# A minibinder for a nuclear transport factor 2 family protein

Our target was a nuclear transport factor 2 family protein from Hyphomicrobiales.

Target sequence: MLGVACAQAGDKRLPVLTSDANRELVALDRDLIEQRIRAMWELRRRGEVKEVGALLAHDCVYSGKTWFGKPVSIRREGREACLEWARQINAMVQNVGMTVLNLVIDGEQAAACRRIKLRERGSGRVEEVVVCSYMRFRGGEVVEIVEYPDTLAIMRLLGD

Starting binder: MLLDNFDVELEDEEDDKELKEYARELEEELIREFPNDPELIAALFLKAVFRYIFFGKPAKSVKDLLKN

Predicted starting complex, target first:
């Protein structure tokens, strides 16, 4: 990509990129990040958990912040643990539809909210669960995912 | 043990201790009931632990998790 902006010699005021070229470079980084996020979501929706691994850094950390009356923190460290978590979730629930409500990308960070229609496989209950997420990238790979799901919706999905 | 790979911590130490005890017994029962289905065991374990956390009650039996 952009060793174009090679800092040359003893003059450190370079890059020589125009404002248009600089804007294009920022847009490309943003497009790449968005493409990877949407690919990850589609793979997750299809239940193709193994393929998600190609998008995760080896040291990726997942955190789930589910809280209702009691602080609960779920943390999975490492690519394999993150994939195991995704498999466990996929075994418990089926994603039967997803709408992206918001997606904001700033550099290698992203925040999003999705409305996910989930079917709990055992009970057949269906609930729409809004999940807000924070994601951090490094070199095009995901290094951190934090999810904040609608706890009440999850309780309705899992309740009697 | 599934709980060893499921990093859950509750703020109240007594609640956390009870959760860990429940989770241990739960895994043993799941293996006993579904000895050849590790994917099902993992799914029902997760479901039961979340229901315990949210509703404060253990499942009556692991077979009830298939329906509820």
């Amino acid at each position: 990509m952009l060793g174009v902006a090679c800092a040359q010699a003893g003059d450190k005021r370079l890059p020589v990129l125009t404002s248009d070229a600089n804007r294009e470079l920022v847009a490309l980084d943003r497009d790449l990040i968005e493409q990877r996020i949407r690919a990850m979501w589609e793979l997750r929706r299809r239940g193709e958990v193994k393929e998600v691994g190609a998008l995760l850094a080896h040291d990726c950390v997942y955190s789930g912040k589910t809280w209702f009356g009691k602080p609960v923190s779920i943390r999975r460290e490492g690519r394999e643990a993150c994939l195991e978590w995704a498999r466990q979730i996929n075994a418990m629930v089926q994603n039967v539809g997803m709408t992206v409500l918001n997606l904001v990308i700033d550099g290698e960070q992203a925040a999003a909210c999705r409305r996910i229609k989930l079917r709990e496989r055992g009970s057949g209950r269906v609930e729409e669960v809004v999940v807000c997420s924070y994601m951090r990238f490094r070199g095009g790979e995901v290094v951190e995912i934090v999810e904040y799901p609608d706890t009440l919706a999850i309780m309705r999905l899992l309740g009697d | 043990m599934l709980l060893d790979n499921f990093d859950v911590e509750l703020e109240d130490e007594e609640d956390d201790k009870e959760l860990k005890e429940y989770a241990r017994e739960l895994e043993e029962e799941l293996i006993r009931e579904f000895p050849n289905d590790p994917e099902l065991i993992a799914a029902l374990f997760l479901k039961a632990v979340f229901r315990y956390i949210f509703f404060g009650k253990p499942a009556k039996s692991v077979k009830d998790l298939l329906k509820n």

Nothing here was measured: every structure and every outcome is a prediction.

## Along the binder's second helix

We began with two substitutions in the binder, R to I at position 51 and L to Q at position 66, which came out behind the start in the prediction. R51, on helix 2, had hydrogen-bonded to the backbone of target L158, despite a like charge nearby in target R125. L66, on helix 3, had only grazed the target. The variant could not be placed reliably, so losing that bond was just one possible cause.

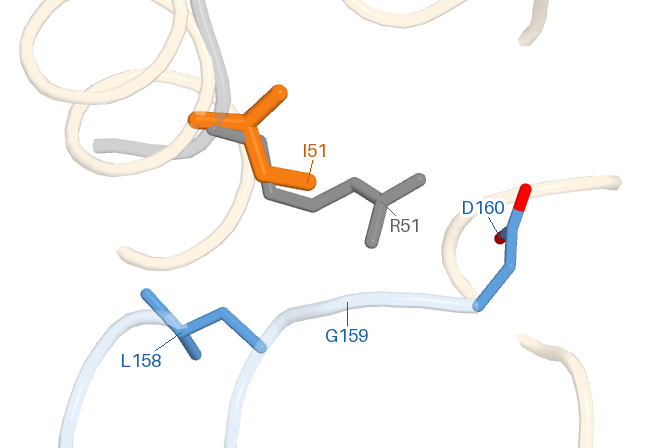
R to I at position 51 near target L158, G159 and D160, with the old side chain gray, the new one orange and target residues blue. Each close-up shows one of several predicted models, with close polar atoms joined by dashes; only those that persist from model to model count as bonds in the text.

Next came A to L at position 43 with K to L at position 47, a pair expected to hurt badly. A43 had rested against target A91 and M92, while K47 had lain along target M92 and formed a salt bridge with E120. No trustworthy complex emerged, leaving both crowding and the missing charge as suspects.

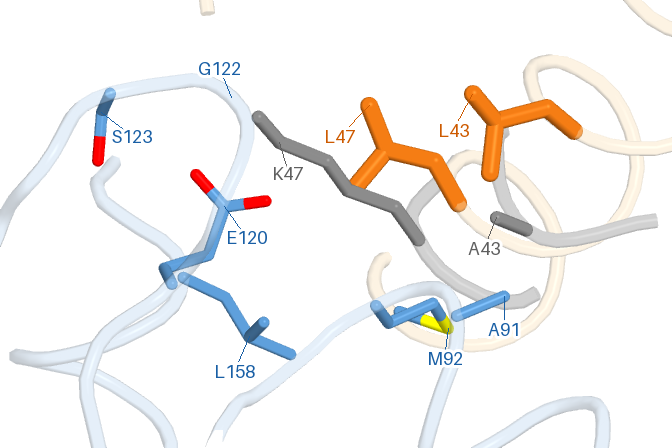
A to L at position 43 and K to L at position 47, near target A91, M92 and E120.

F to W at position 54, on its own, underperformed in silico. The phenylalanine had nestled among target T66, T151, I154, M155 and L158. Perhaps the larger indole did not fit this mostly hydrophobic patch, though its placement was uncertain.

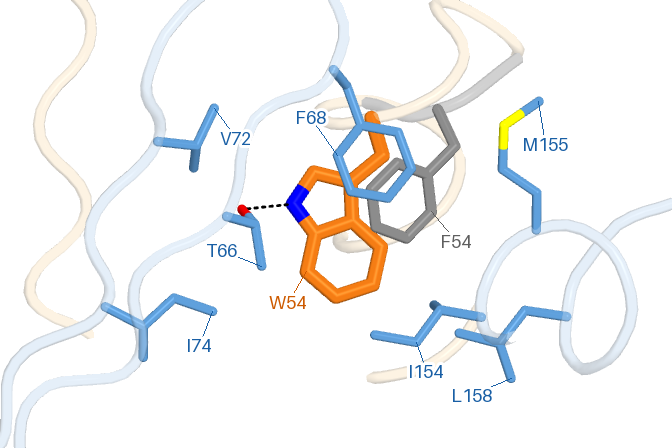
F to W at position 54, near target T66, I154, M155 and L158.

N to L at position 5 with L to P at position 46 was predicted to be harmful. In the binder's opening loop, N5 had made a backbone hydrogen bond to target R76, and L46 had sat against target W85, Q88, I89 and M92. Proline may have disrupted helix 2, but there was no dependable structure to check. The starting sequence remained the working design.

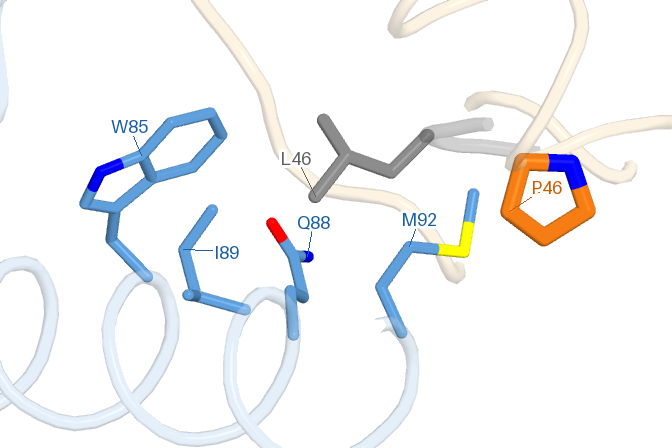
L to P at position 46, near target W85, Q88, I89 and M92.

## The opening loop and the helices beside it

V to I at position 8 came out ahead in the prediction and entered the working design. Valine had only brushed target V72, S73 and I74, whereas isoleucine settled against I74. One extra carbon apparently let the loop reach this hydrophobic strand residue, although binder F54 lost touch with target T151.

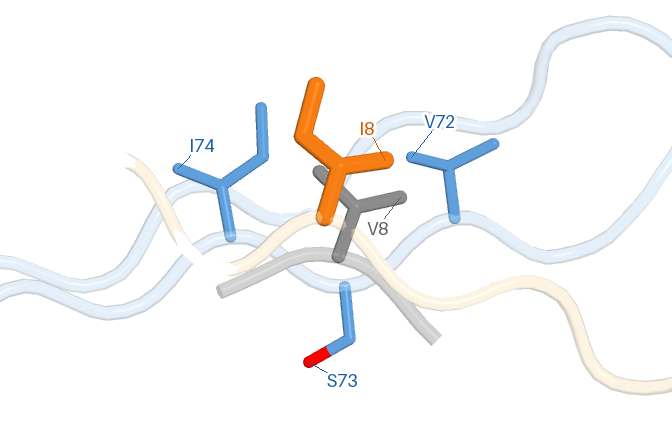
V to I at position 8, beside target V72, S73 and I74.

The following step, A to V at position 43, was expected to hurt. Valine met the same target residues as alanine, A91 and M92. Binder F54 regained target T151, but binder L46 slipped off target I89, suggesting that a branched side chain here propped the helix away.

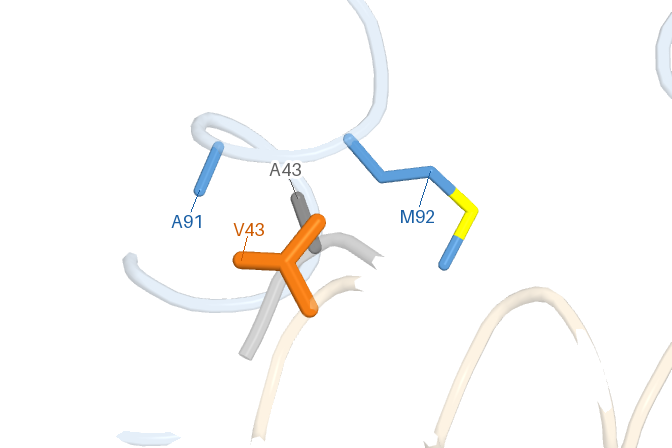
A to V at position 43, beside target A91 and M92.

Combining I to F at position 8 with F to W at position 54 left the design far behind in the prediction. I8 had touched target I74, and F54 had touched target F68, I154, M155 and L158. Neither new ring could be located with confidence. Since tryptophan had already underperformed alone, the share owed to F8 was unclear.

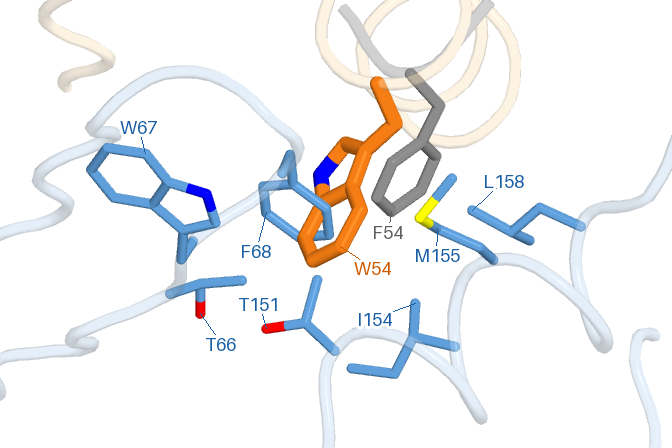
F to W at position 54, laid onto the earlier design's pose, near target F68, I154, M155 and L158.

E to R at position 25 with P to E at position 38 strongly outperformed the working design in silico, and both were kept. Position 25, on helix 1, had no lasting target contact either way, and E38 merely skimmed target R87. In the loop, however, binder D7 gained packing with target R76, binder I8 with target F68, and binder E11 a backbone hydrogen bond with target P71. Direct contacts hardly explained the gain; either substitution may have acted through the binder's own fold.

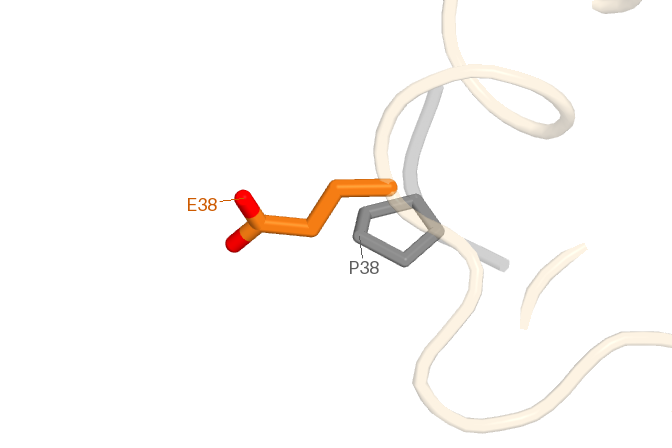
P to E at position 38, with no target residue close enough to draw.

Then I to R at position 8 arrived with R to N at position 51, and the pair was predicted to be very harmful. I8 had been lying against target F68 and I74, an unwelcoming place for a charge. R51 had bonded to the backbone of target L158 and G159 and paired with D160. Either loss could have mattered, as the new arrangement was unresolved.

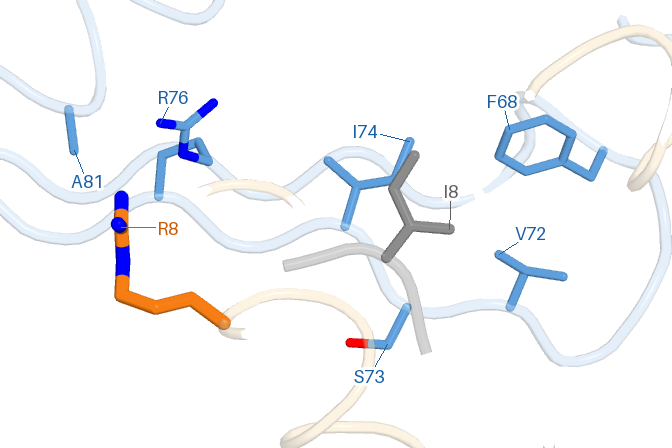
I to R at position 8, laid onto the earlier design's pose, near target F68, I74 and R76.

## The hydrophobic centre and its loop border

L to I at position 46 with F to V at position 50 underperformed severely in silico. L46 had covered target W85, Q88, I89 and M92, and F50 had spanned target W67, F68, W85, I154 and L158. With no reliable complex, we could only infer that these β-branched replacements filled the space poorly or weakened the helix.

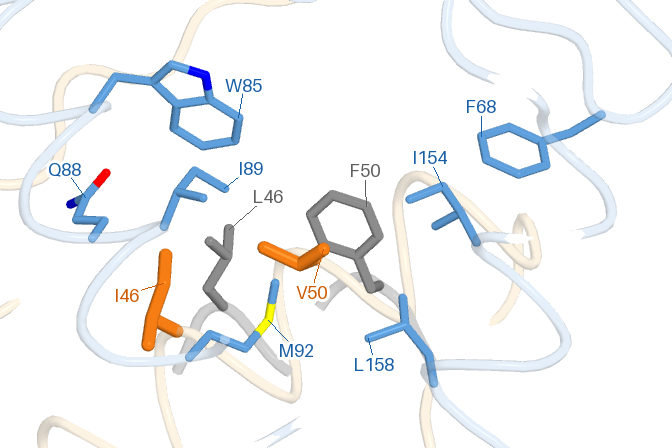
L to I at position 46 and F to V at position 50, near target F68, W85, M92 and L158.

E to I at position 11 with E to H at position 38 was expected to hurt greatly. Isoleucine preserved both the packing and the backbone bond with target P71, while histidine gave up the faint contact with target R87. Binder I8 lost target F68, and binder F50 traded target W67 for I74. The local changes seemed too modest to explain so large a fall.

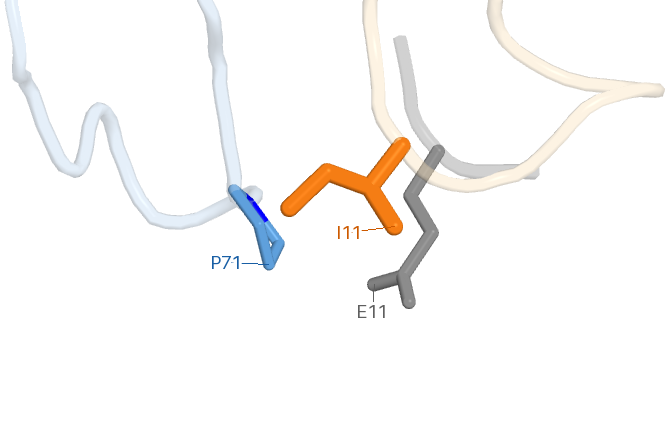
E to I at position 11, beside target P71.

With N to P at position 5 and L to V at position 10, the binder came out behind in the prediction. Valine still met target V72, as leucine had, but proline lost the backbone bond to target R76. Binder D7 and I8 also lost packing with target R75 and F68, respectively, hinting that the loop had shifted.

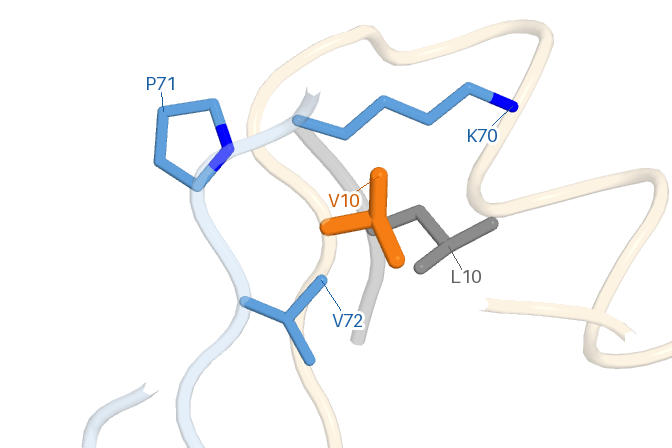
L to V at position 10, beside target K70, P71 and V72.

## Where helix meets helix

A to W at position 42 with F to L at position 54 was predicted to be harmful. Tryptophan leaned on target Q88, which alanine had scarcely reached. Leucine retained target F68, M155 and L158 but surrendered W67 and I154. Plausibly, new contact at the rim could not repay the loss of an aromatic ring.

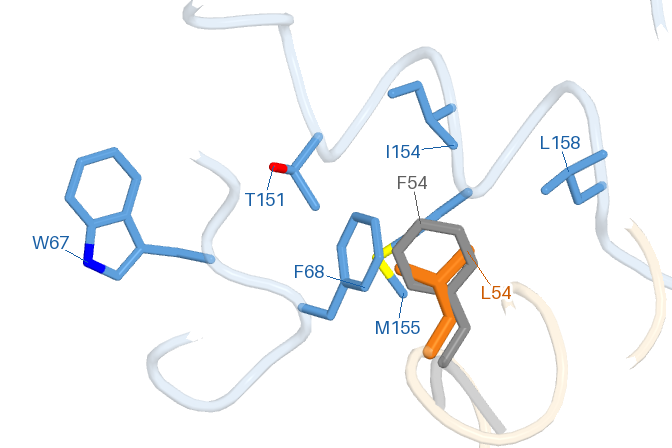
F to L at position 54, near target W67, F68, I154, M155 and L158.

Another pairing, A to I at position 42 with K to N at position 47, came out far behind in the prediction. A42 had sat loosely by target R87, Q88 and A91, and K47 had engaged target M92 and E120. The variant's placement was unreliable, but short, neutral asparagine could not have reproduced the salt bridge, which may have contributed.

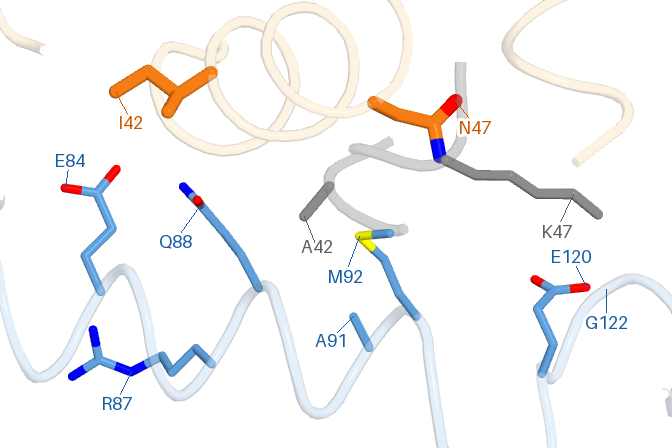
A to I at position 42 and K to N at position 47, near target Q88, M92 and E120.

E to D at position 39 with A to G at position 43 was expected to help, and both joined the working design. Aspartate preserved the salt bridge to target R87, while glycine relinquished close packing with target A91. Binder N5, F50 and R51 gained packing with target E84, M92 and L158, respectively, although binder D7 lost its salt bridge to target R76. Glycine may have let the helix settle closer, consistent with the valine and leucine results, but its effect was not isolated.

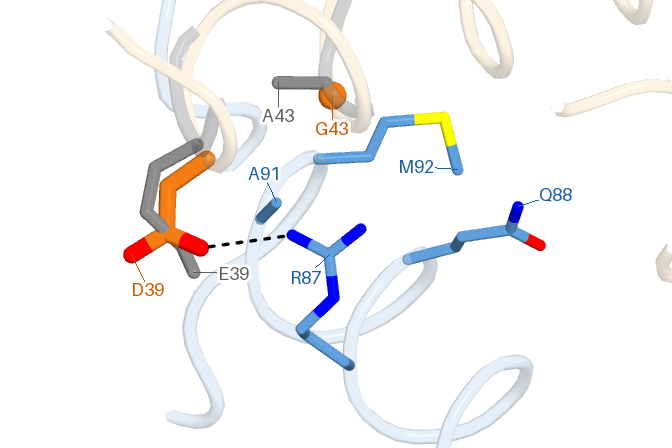
E to D at position 39 and A to G at position 43, near target R87, A91 and M92.

A to E at position 42 with K to H at position 47 underperformed by a wide margin in silico. Where alanine had touched target Q88, glutamate paired with target R87 but approached the negative E84, and binder D39 lost its own bridge. Histidine kept target M92 but exchanged the E120 salt bridge for a hydrogen bond. Poorer charge matching at either site was a reasonable explanation.

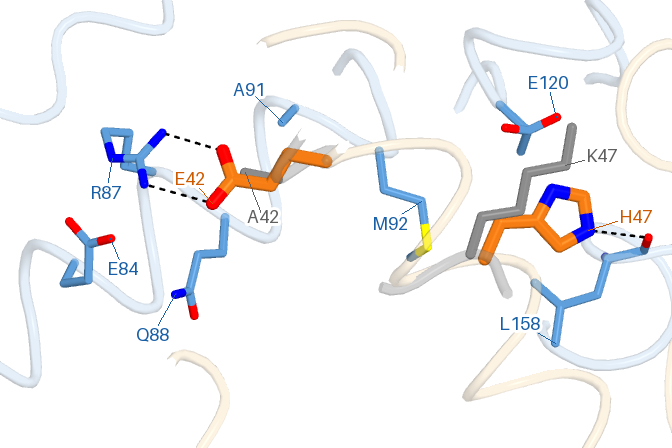
A to E at position 42 and K to H at position 47, near target E84, R87, M92 and E120.

## The nonpolar face of the second helix

A single substitution, I to S at position 53, was predicted to be harmful. Isoleucine had lain against target F68 and K70, with a backbone bond to K70. Serine touched F68 and bonded to its backbone but let go of K70, while binder F50 lost target W85 and I154. The larger side chain may have helped seat that neighbouring ring.

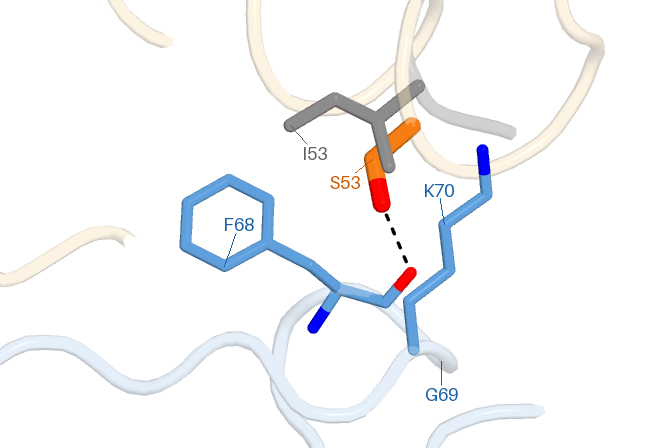
I to S at position 53, beside target F68, G69 and K70.

F to L at position 55 came out behind in the prediction. The ring had rested on target G159, whereas leucine met target M155 and L158. Although new contacts appeared elsewhere, binder I8 lost target F68 and binder F50 lost target W67, so the rearrangement may have cost more than it returned.

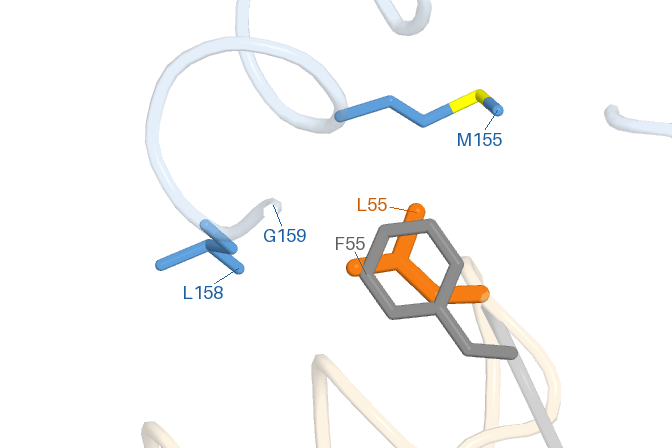
F to L at position 55, near target M155, L158 and G159.

E to D at position 9 with L to W at position 46 was expected to hurt substantially. Position 9 stayed peripheral, brushing target S73 instead of V72. Tryptophan retained target W85 and Q88, even hydrogen-bonding to Q88, but lost I89 and M92. That suggested a poor fit for the indole, though aspartate could have contributed.

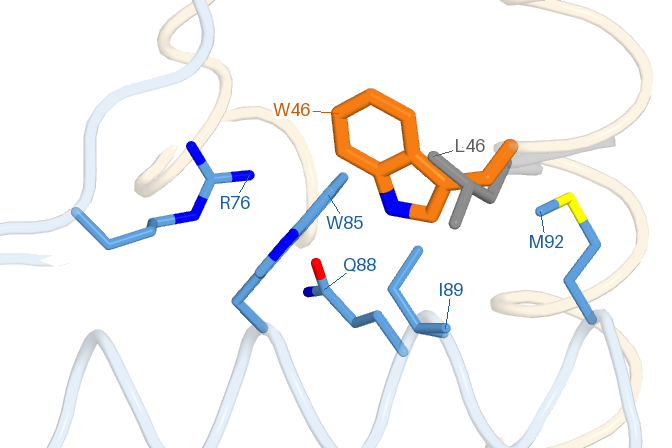
L to W at position 46, near target W85, Q88, I89 and M92.

## The whole interface

The best design came out far ahead of the start in the prediction, with a confidently modelled interface. It carried V to I at position 8, E to R at position 25, P to E at position 38, E to D at position 39 and A to G at position 43.

Final binder: MLLDNFDIELEDEEDDKELKEYARRLEEELIREFPNDEDLIAGLFLKAVFRYIFFGKPAKSVKDLLKN

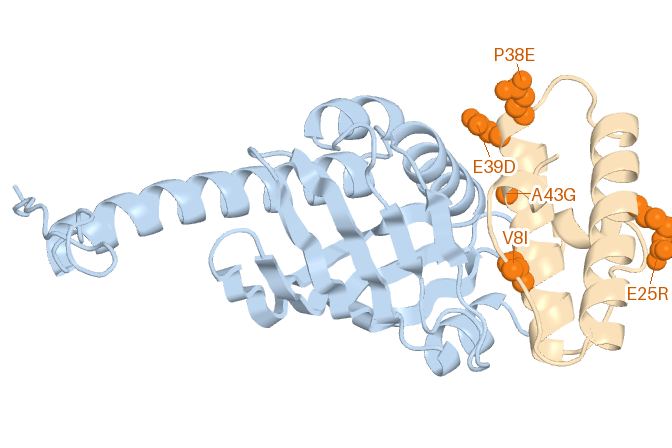
The final complex, with the target pale blue, the binder pale orange and side chains that differ from the start as orange spheres.

So what did this target want? The predictions favored a hydrophobic helical face: binder L46 against target W85, I89 and M92, binder F50 and F54 around target F68 and I154, and binder I53 and F55 alongside. In the loop, they favored isoleucine at position 8 against target I74. Around that core, the best design matched charges, pairing binder D39 with target R87, binder K47 with target E120, and binder R51 and K57 with target D160. Binder R25 and E38 were favored together, for reasons that stayed unclear.

The predictions argued against added bulk at position 43, serine at 53, tryptophan at 54 and leucine at 55. Less directly, through paired substitutions, they also discouraged enlarging A42, reshaping L46 or F50, removing the positive charge at 47 or 51, and placing proline at 5 or 46.